# Substitutions in a minibinder against an Fe-S metabolism associated domain-containing protein

The target was an Fe-S metabolism associated domain-containing protein from Chloroflexota.

Target sequence: MSSYPPKLTELIEDFQSITDRTERAEALIEIADRFPGVRVPGHIAQKPYPEENHVTFCESDAYVWAIDNPDGTVKFYFDVLNPQGLSAMAMSVVLDEAYSNQPLDYAAALDTELVFKLFGREISMGKGQGLMGIVAMVRDAAQKRLRKPE

Starting binder: LERLIAIFEEKARREPKEFVDFAISVLPMMGGFDPEIGRRLQAIAEANGIPFDFDEFKRIVESN

Predicted starting complex, target first:
């Protein structure tokens, strides 16, 4: 079984075939346009958000929520407060669409290398670090649940 | 390129107050500042009455 959910495996393969950096940016913008669909609902959180949900060292001022479903899977929600945070928005959409409501083993196996598979090695170090932080929070939430099933 | 420029043109028209922030978000995803794209963005901003400081934009993108 691959370490990525099928949807993400397909996306990574599509992105690895893109050799033009402007074409990659266009694809990422299209993904980020779906960000409103993954934003944390007001009944779960309202600003100012708890620090426990804040992604450390993310210039985009990103937040992650992991909400337990009755069947033992997790629904992820996000917010990105920095208006310059398009890459964080795109990453949030990818993580929700690939990992929400899926077996936790997928998210628990996340590697921050995913950032480079989607954004390429050209991404700035500051943006890359923040994106890896978002990925790590999703991974850590899943790993915590697998270590302490309640 | 021209599809990306069209995206910027629509952004400048529909959400002019967000244009510069959007551009600052996009260029780091492409590996940083590109002078040709910078000139195209400046022209788009001027056409839409958006303040755009080319040198400041370059500095911000390069620091990200």
């Amino acid at each position: 079984m691959s370490s990525y959910p099928p949807k993400l495996t397909e996306l990574i393969e599509d992105f690895q075939s893109i050799t033009d950096r402007t074409e990659r940016a266009e694809a990422l913008i299209e993904i980020a346009d779906r960000f409103p669909g993954v934003r944390v609902p007001g009944h779960i959180a309202q600003k100012p958000y708890p620090e426990e949900n804040h992604v450390t060292f993310c210039e985009s001022d990103a937040y992650v929520w992991a909400i337990d479903n009755p069947d033992g899977t997790v629904k992820f929600y996000f917010d990105v407060l920095n208006p310059q945070g398009l890459s964080a928005m795109a990453m949030s959409v990818v993580l929700d669409e690939a990992y929400s409501n899926q077996p936790l083993d997928y998210a628990a196996a996340l590697d921050t290398e995913l950032v480079f598979k989607l954004f390429g090695r050209e991404i700035s170090m500051g943006k890359g670090q923040g994106l890896m932080g978002i990925v790590a929070m999703v991974r850590d939430a899943a790993q915590k649940r697998l270590r302490k099933p309640e | 390129l021209e599809r990306l420029i069209a995206i910027f043109e629509e952004k400048a028209r529909r959400e002019p107050k967000e244009f510069v922030d959007f551009a600052i978000s996009v260029l780091p995803m492409m590996g940083g500042f590109d002078p040709e794209i910078g000139r195209r963005l400046q022209a788009i901003a001027e056409a839409n009455g958006i303040p755009f400081d080319f040198d400041e934009f370059k500095r911000i993108v390069e620091s990200n």

Nothing was measured at the bench; all structures and effects on binding were computed predictions.

## Round 1: F22H/M30W

The helix 2 substitutions F22H/M30W greatly underperformed the starting design, the first baseline, in silico. Binder F22 had rested against target I29 and L86, while M30 lay across target R21, T22 and A25, with a backbone hydrogen bond to R21. The variant could not be placed reliably. A polar histidine may have suited the hydrophobic patch poorly, or tryptophan may have been too bulky.

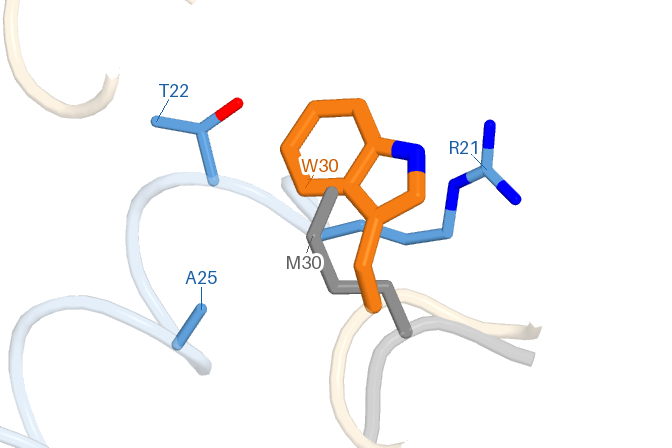
M30W, with the old side chain in gray, the new one in orange and target R21, T22 and A25 in blue. Here and below, any dashes link polar atoms that lie close in one sampled model; only those that persist from model to model count as bonds in the text.

## Round 2: D21E/F22Y

D21E/F22Y, also in helix 2, underperformed in silico. Binder D21 had touched target P83 and hydrogen-bonded to Q84; the longer glutamate only touched Q84. Tyrosine kept the contact with target L86 but lost I29. Elsewhere, binder M29 gained target L86 and binder I24 lost target Q84. The losses probably outweighed the gain, although neither substitution could be singled out.

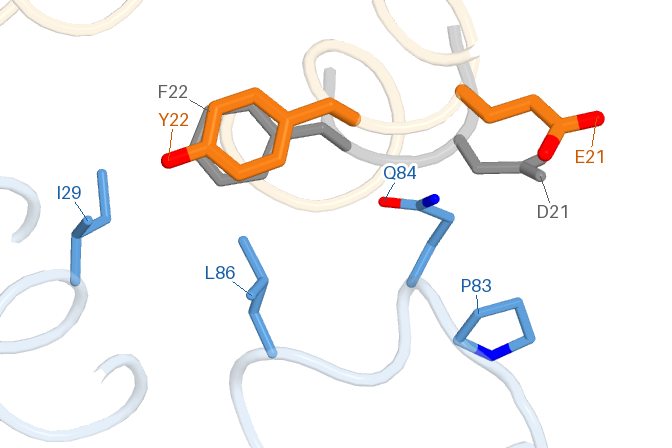
D21E/F22Y with target I29, P83, Q84 and L86.

## Round 3: D21Q/D34L

Combining D21Q in helix 2 with D34L in a loop gave a variant that underperformed in silico. Its position on the target was uncertain. Binder D34 had formed a salt bridge with target R21, which leucine could not supply, and the longer, neutral glutamine may have disturbed the hydrogen bond to target Q84.

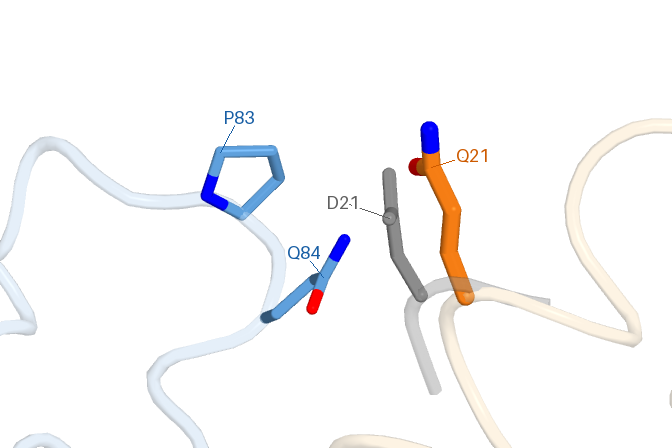
D21Q beside target P83 and Q84.

## Round 4: S25V/V26F

In silico, the helix 2 pair S25V/V26F underperformed by a wide margin. Binder S25 had sat against target Q84 and L86, hydrogen-bonding to the Q84 backbone, and binder V26 had met target I29. No dependable complex emerged. Both replacements added bulk, which plausibly held the helix away from the target.

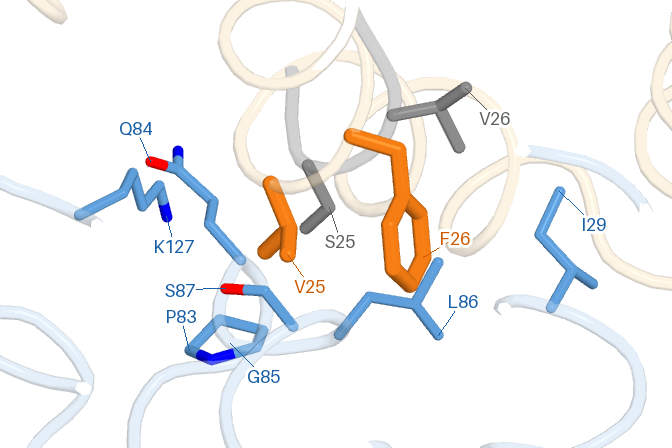
S25V/V26F laid onto the baseline pose, with target residues including I29, Q84 and L86.

## Round 5: D21N/S25T

The helix 2 variant D21N/S25T underperformed severely in silico. Both original residues had hydrogen-bonded to target Q84, and the variant had no well-defined placement. Asparagine removed a charge, while threonine kept a hydroxyl but added a methyl branch. That such modest changes cost so much suggested a tight fit around target Q84.

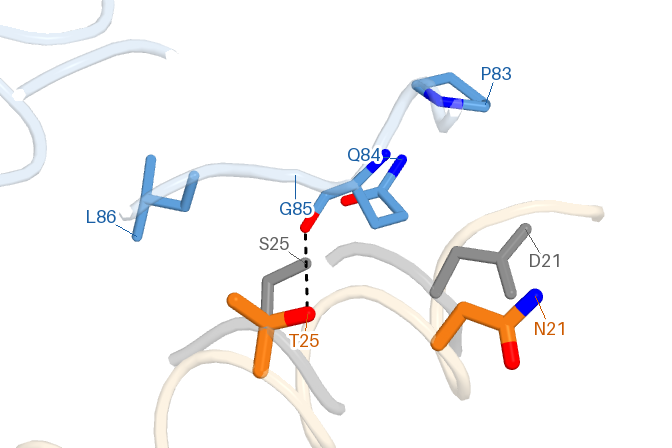
D21N/S25T with target P83, Q84, G85 and L86.

## Round 6: L4T/I24L

With L4T in helix 1 and I24L in helix 2, the binder underperformed heavily in silico. Its L4 had contacted target T22 and E26, with a backbone hydrogen bond to E26, and its I24 had leaned on target Q84. The new contacts could not be assigned. Threonine is shorter than leucine and less favorable in helices, a possible cause, though the altered branching at position 24 may also have mattered.

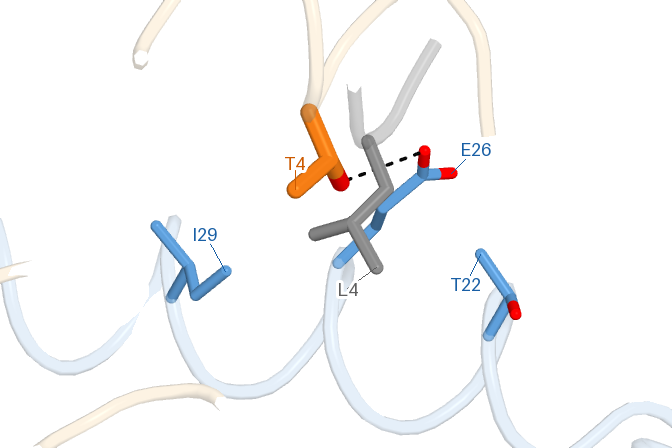
L4T near target T22, E26 and I29.

## Round 7: R3H/L4N

R3H/L4N, near the start of helix 1, substantially underperformed the baseline in silico. Both original side chains had lain against target E26, and the model found no convincing arrangement for their replacements. Like threonine, asparagine at position 4 offered less nonpolar surface and weaker helix support. Histidine may also have reduced the attraction to the acidic E26.

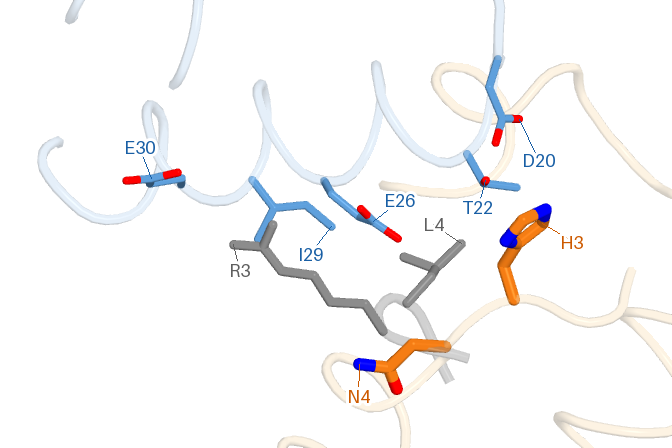
R3H/L4N superimposed on the baseline pose, with target D20, T22, E26, I29 and E30.

## Round 8: R3P/M30E

R3P in helix 1, together with M30E in helix 2, underperformed sharply in silico, so the starting design remained the baseline. The binding geometry was unresolved. Proline may have altered the helix where binder R3 had met target E26. Glutamate, despite the nearby positive charge of target R21, may have been a poor replacement for methionine's nonpolar surface against target T22 and A25.

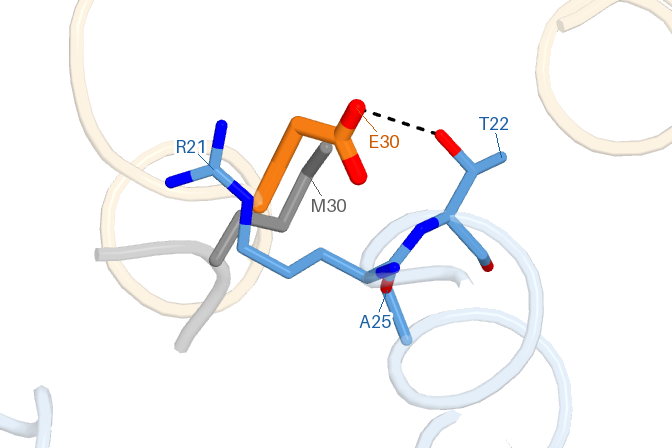
M30E with target R21, T22 and A25.

## Round 9: S25G

The single helix 2 substitution S25G outperformed the baseline in silico and was carried forward. Glycine gave up the hydrogen bond to the target Q84 backbone and only grazed Q84 and L86, so its own contacts did not explain the gain. Removing the side chain may have let the helix settle more comfortably. This reading fitted the results with the larger valine and threonine, although each had come with a second substitution.

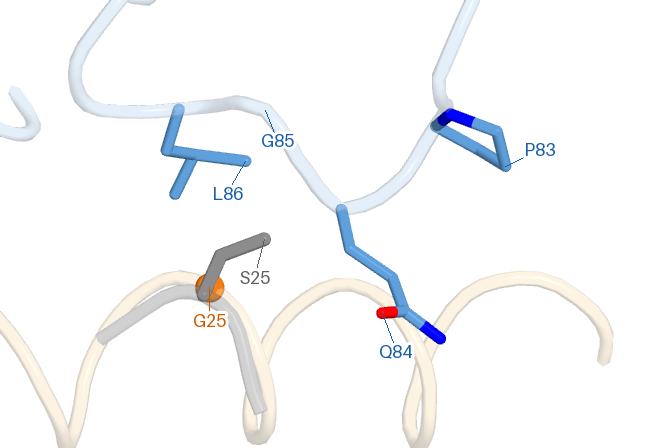
S25G opposite target P83, Q84, G85 and L86.

## Round 10: E10K

E10K in helix 1 performed about as well as the S25G baseline in silico and was not kept. Neither glutamate nor lysine made lasting contact with the target, which probably explained why even a charge reversal mattered little.

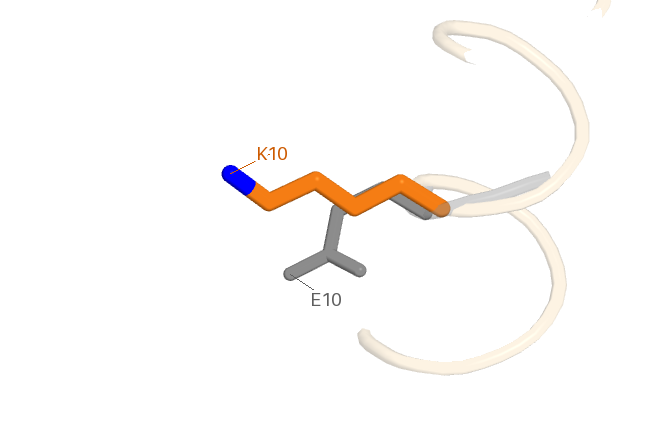
E10K, with no target residue near enough to draw.

## Round 11: I24V/D34A

Pairing I24V in helix 2 with the loop substitution D34A produced a design that underperformed in silico. Valine still touched target Q84, whereas alanine lost the salt bridge to target R21 and made no stable contact in its place. The missing bridge was the likelier cause, consistent with round 3, but binder D34 was never changed alone.

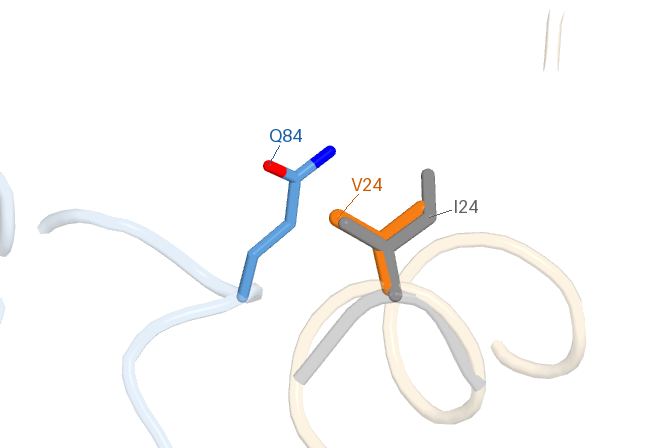
I24V beside target Q84.

## Round 12: L1M/N64Q

L1M/N64Q, which changed both ends of the binder, outperformed the baseline in silico and replaced it. Residue 1 only brushed target T22 and E26 before and after. Binder Q64 preserved a backbone hydrogen bond to target S124 and contact with K127, and added a hydrogen bond to K127. The longer reach of glutamine's amide offered a plausible explanation, though a contribution from methionine could not be excluded.

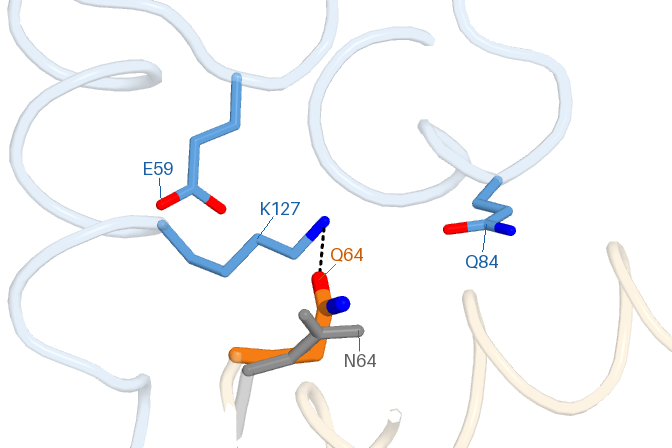
N64Q with target E59, Q84 and K127.

## Round 13: Q64W

At the C-terminus, Q64W underperformed in silico, and glutamine stayed. Tryptophan spread across target E59, Q84 and K127 and retained the backbone bond to S124, but lost the hydrogen bond to K127. Binder I7 also lost contact with target I29. A well-placed polar group appeared to be worth more here than a broad aromatic surface.

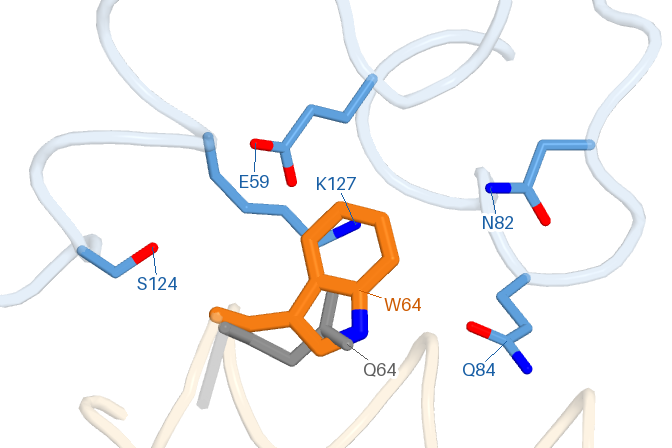
Q64W among target E59, N82, Q84, S124 and K127.

## Round 14: K11R/P28V

With K11R in helix 1 and P28V in helix 2, the design outperformed the baseline in silico, and both were retained. Binder K11 had lacked a consistent partner, whereas arginine formed a salt bridge with target D33. Valine, like proline, rested against target K127. Binder V26 also gained target L86, and Q64 gained a hydrogen bond to target Q84, losing its packing against K127 but keeping that hydrogen bond. Arginine's reach may have helped, as may restoring a backbone NH to helix 2; the two effects were not separated.

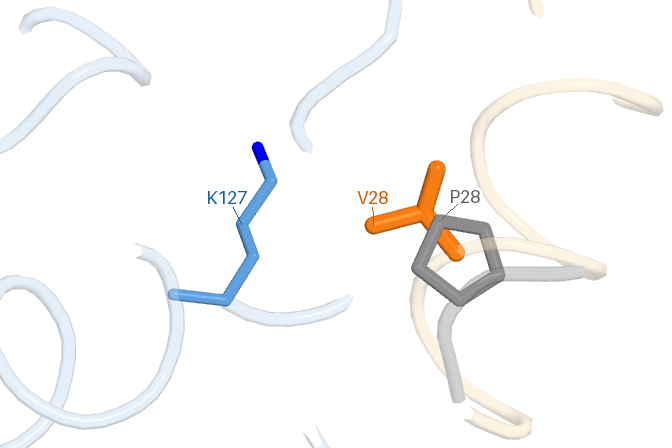
P28V next to target K127.

## Round 15: L4N/G25I

L4N/G25I, spanning helices 1 and 2, underperformed drastically in silico. No trustworthy placement was obtained. Asparagine again removed the leucine that had met target T22 and E26, while isoleucine put a branched side chain where glycine had skimmed target Q84 and L86. Either could have been responsible, since both echoed earlier unfavorable pairs.

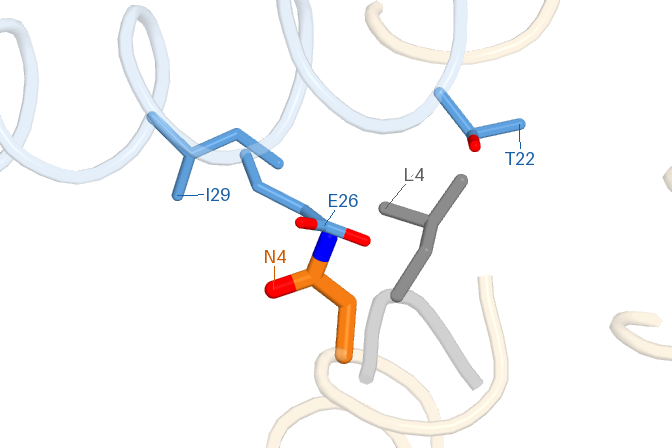
L4N overlaid on the baseline pose, with target T22, E26 and I29.

## Round 16: M1L/M29K

The N-terminal M1L, combined with M29K in helix 2, greatly underperformed in silico and was set aside. The complex could not be modelled with confidence. Binder M29 had nestled among target A25, L28, L86, S87 and F119, a largely hydrophobic pocket where burying a charge would be costly. Lysine was the stronger suspect, because M1L merely restored the original residue at a position with little target contact.

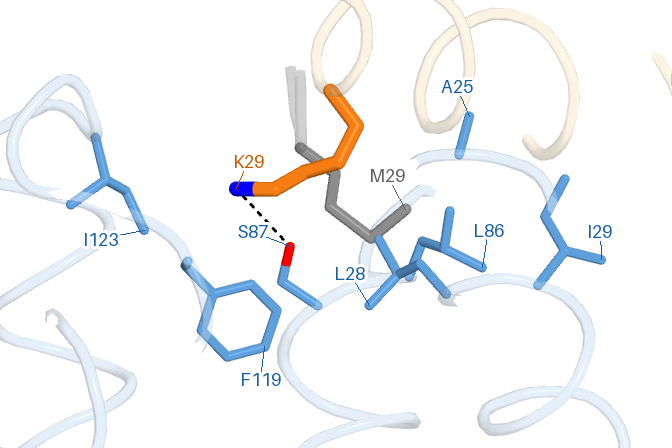
M29K with target residues including A25, L28, L86, S87 and F119.

## The resulting design: L1M/K11R/S25G/P28V/N64Q

The best design came from round 14 and far outperformed the starting binder in silico, with a confidently predicted interface.

Final binder: MERLIAIFEERARREPKEFVDFAIGVLVMMGGFDPEIGRRLQAIAEANGIPFDFDEFKRIVESQ

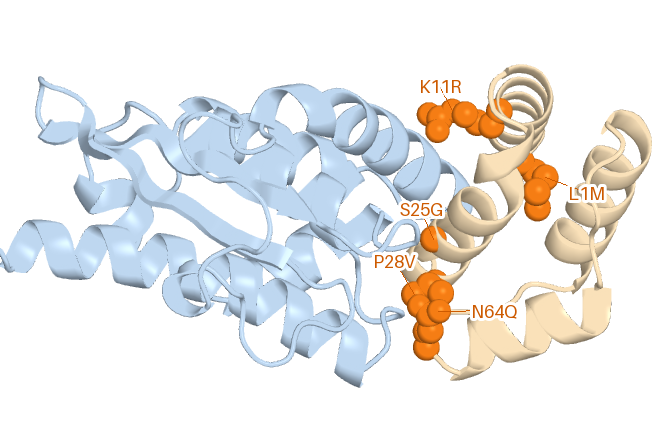
The final complex, with the target in pale blue, the binder in pale orange and side chains that differ from the start as orange spheres.

## What the predictions favor

The predictions favored a hydrophobic face on binder helix 2: F22 and V26 against target I29 and L86, M29 in the pocket containing target L28 and F119, and M30 across target R21, T22 and A25. Binder D21 and I24 engaged target Q84. Glycine was preferred at binder position 25, the only improvement traced to a single substitution.

On helix 1, binder R3, L4 and I7 covered target E26, with position 4 apparently needing a nonpolar side chain such as leucine. The favored design also had salt bridges from binder R11 to target D33 and from binder D34 to target R21. Its V28 lay against target K127, and its Q64 hydrogen-bonded to target Q84, S124 and K127.

Binder changes to avoid included added bulk at 25, small polar residues at 4, charges at 29 or 30, replacement of D21 or F22, loss of the acid at 34, and tryptophan at 64. Except for the last, these cautions came from paired substitutions and remained inferences about which residue was responsible.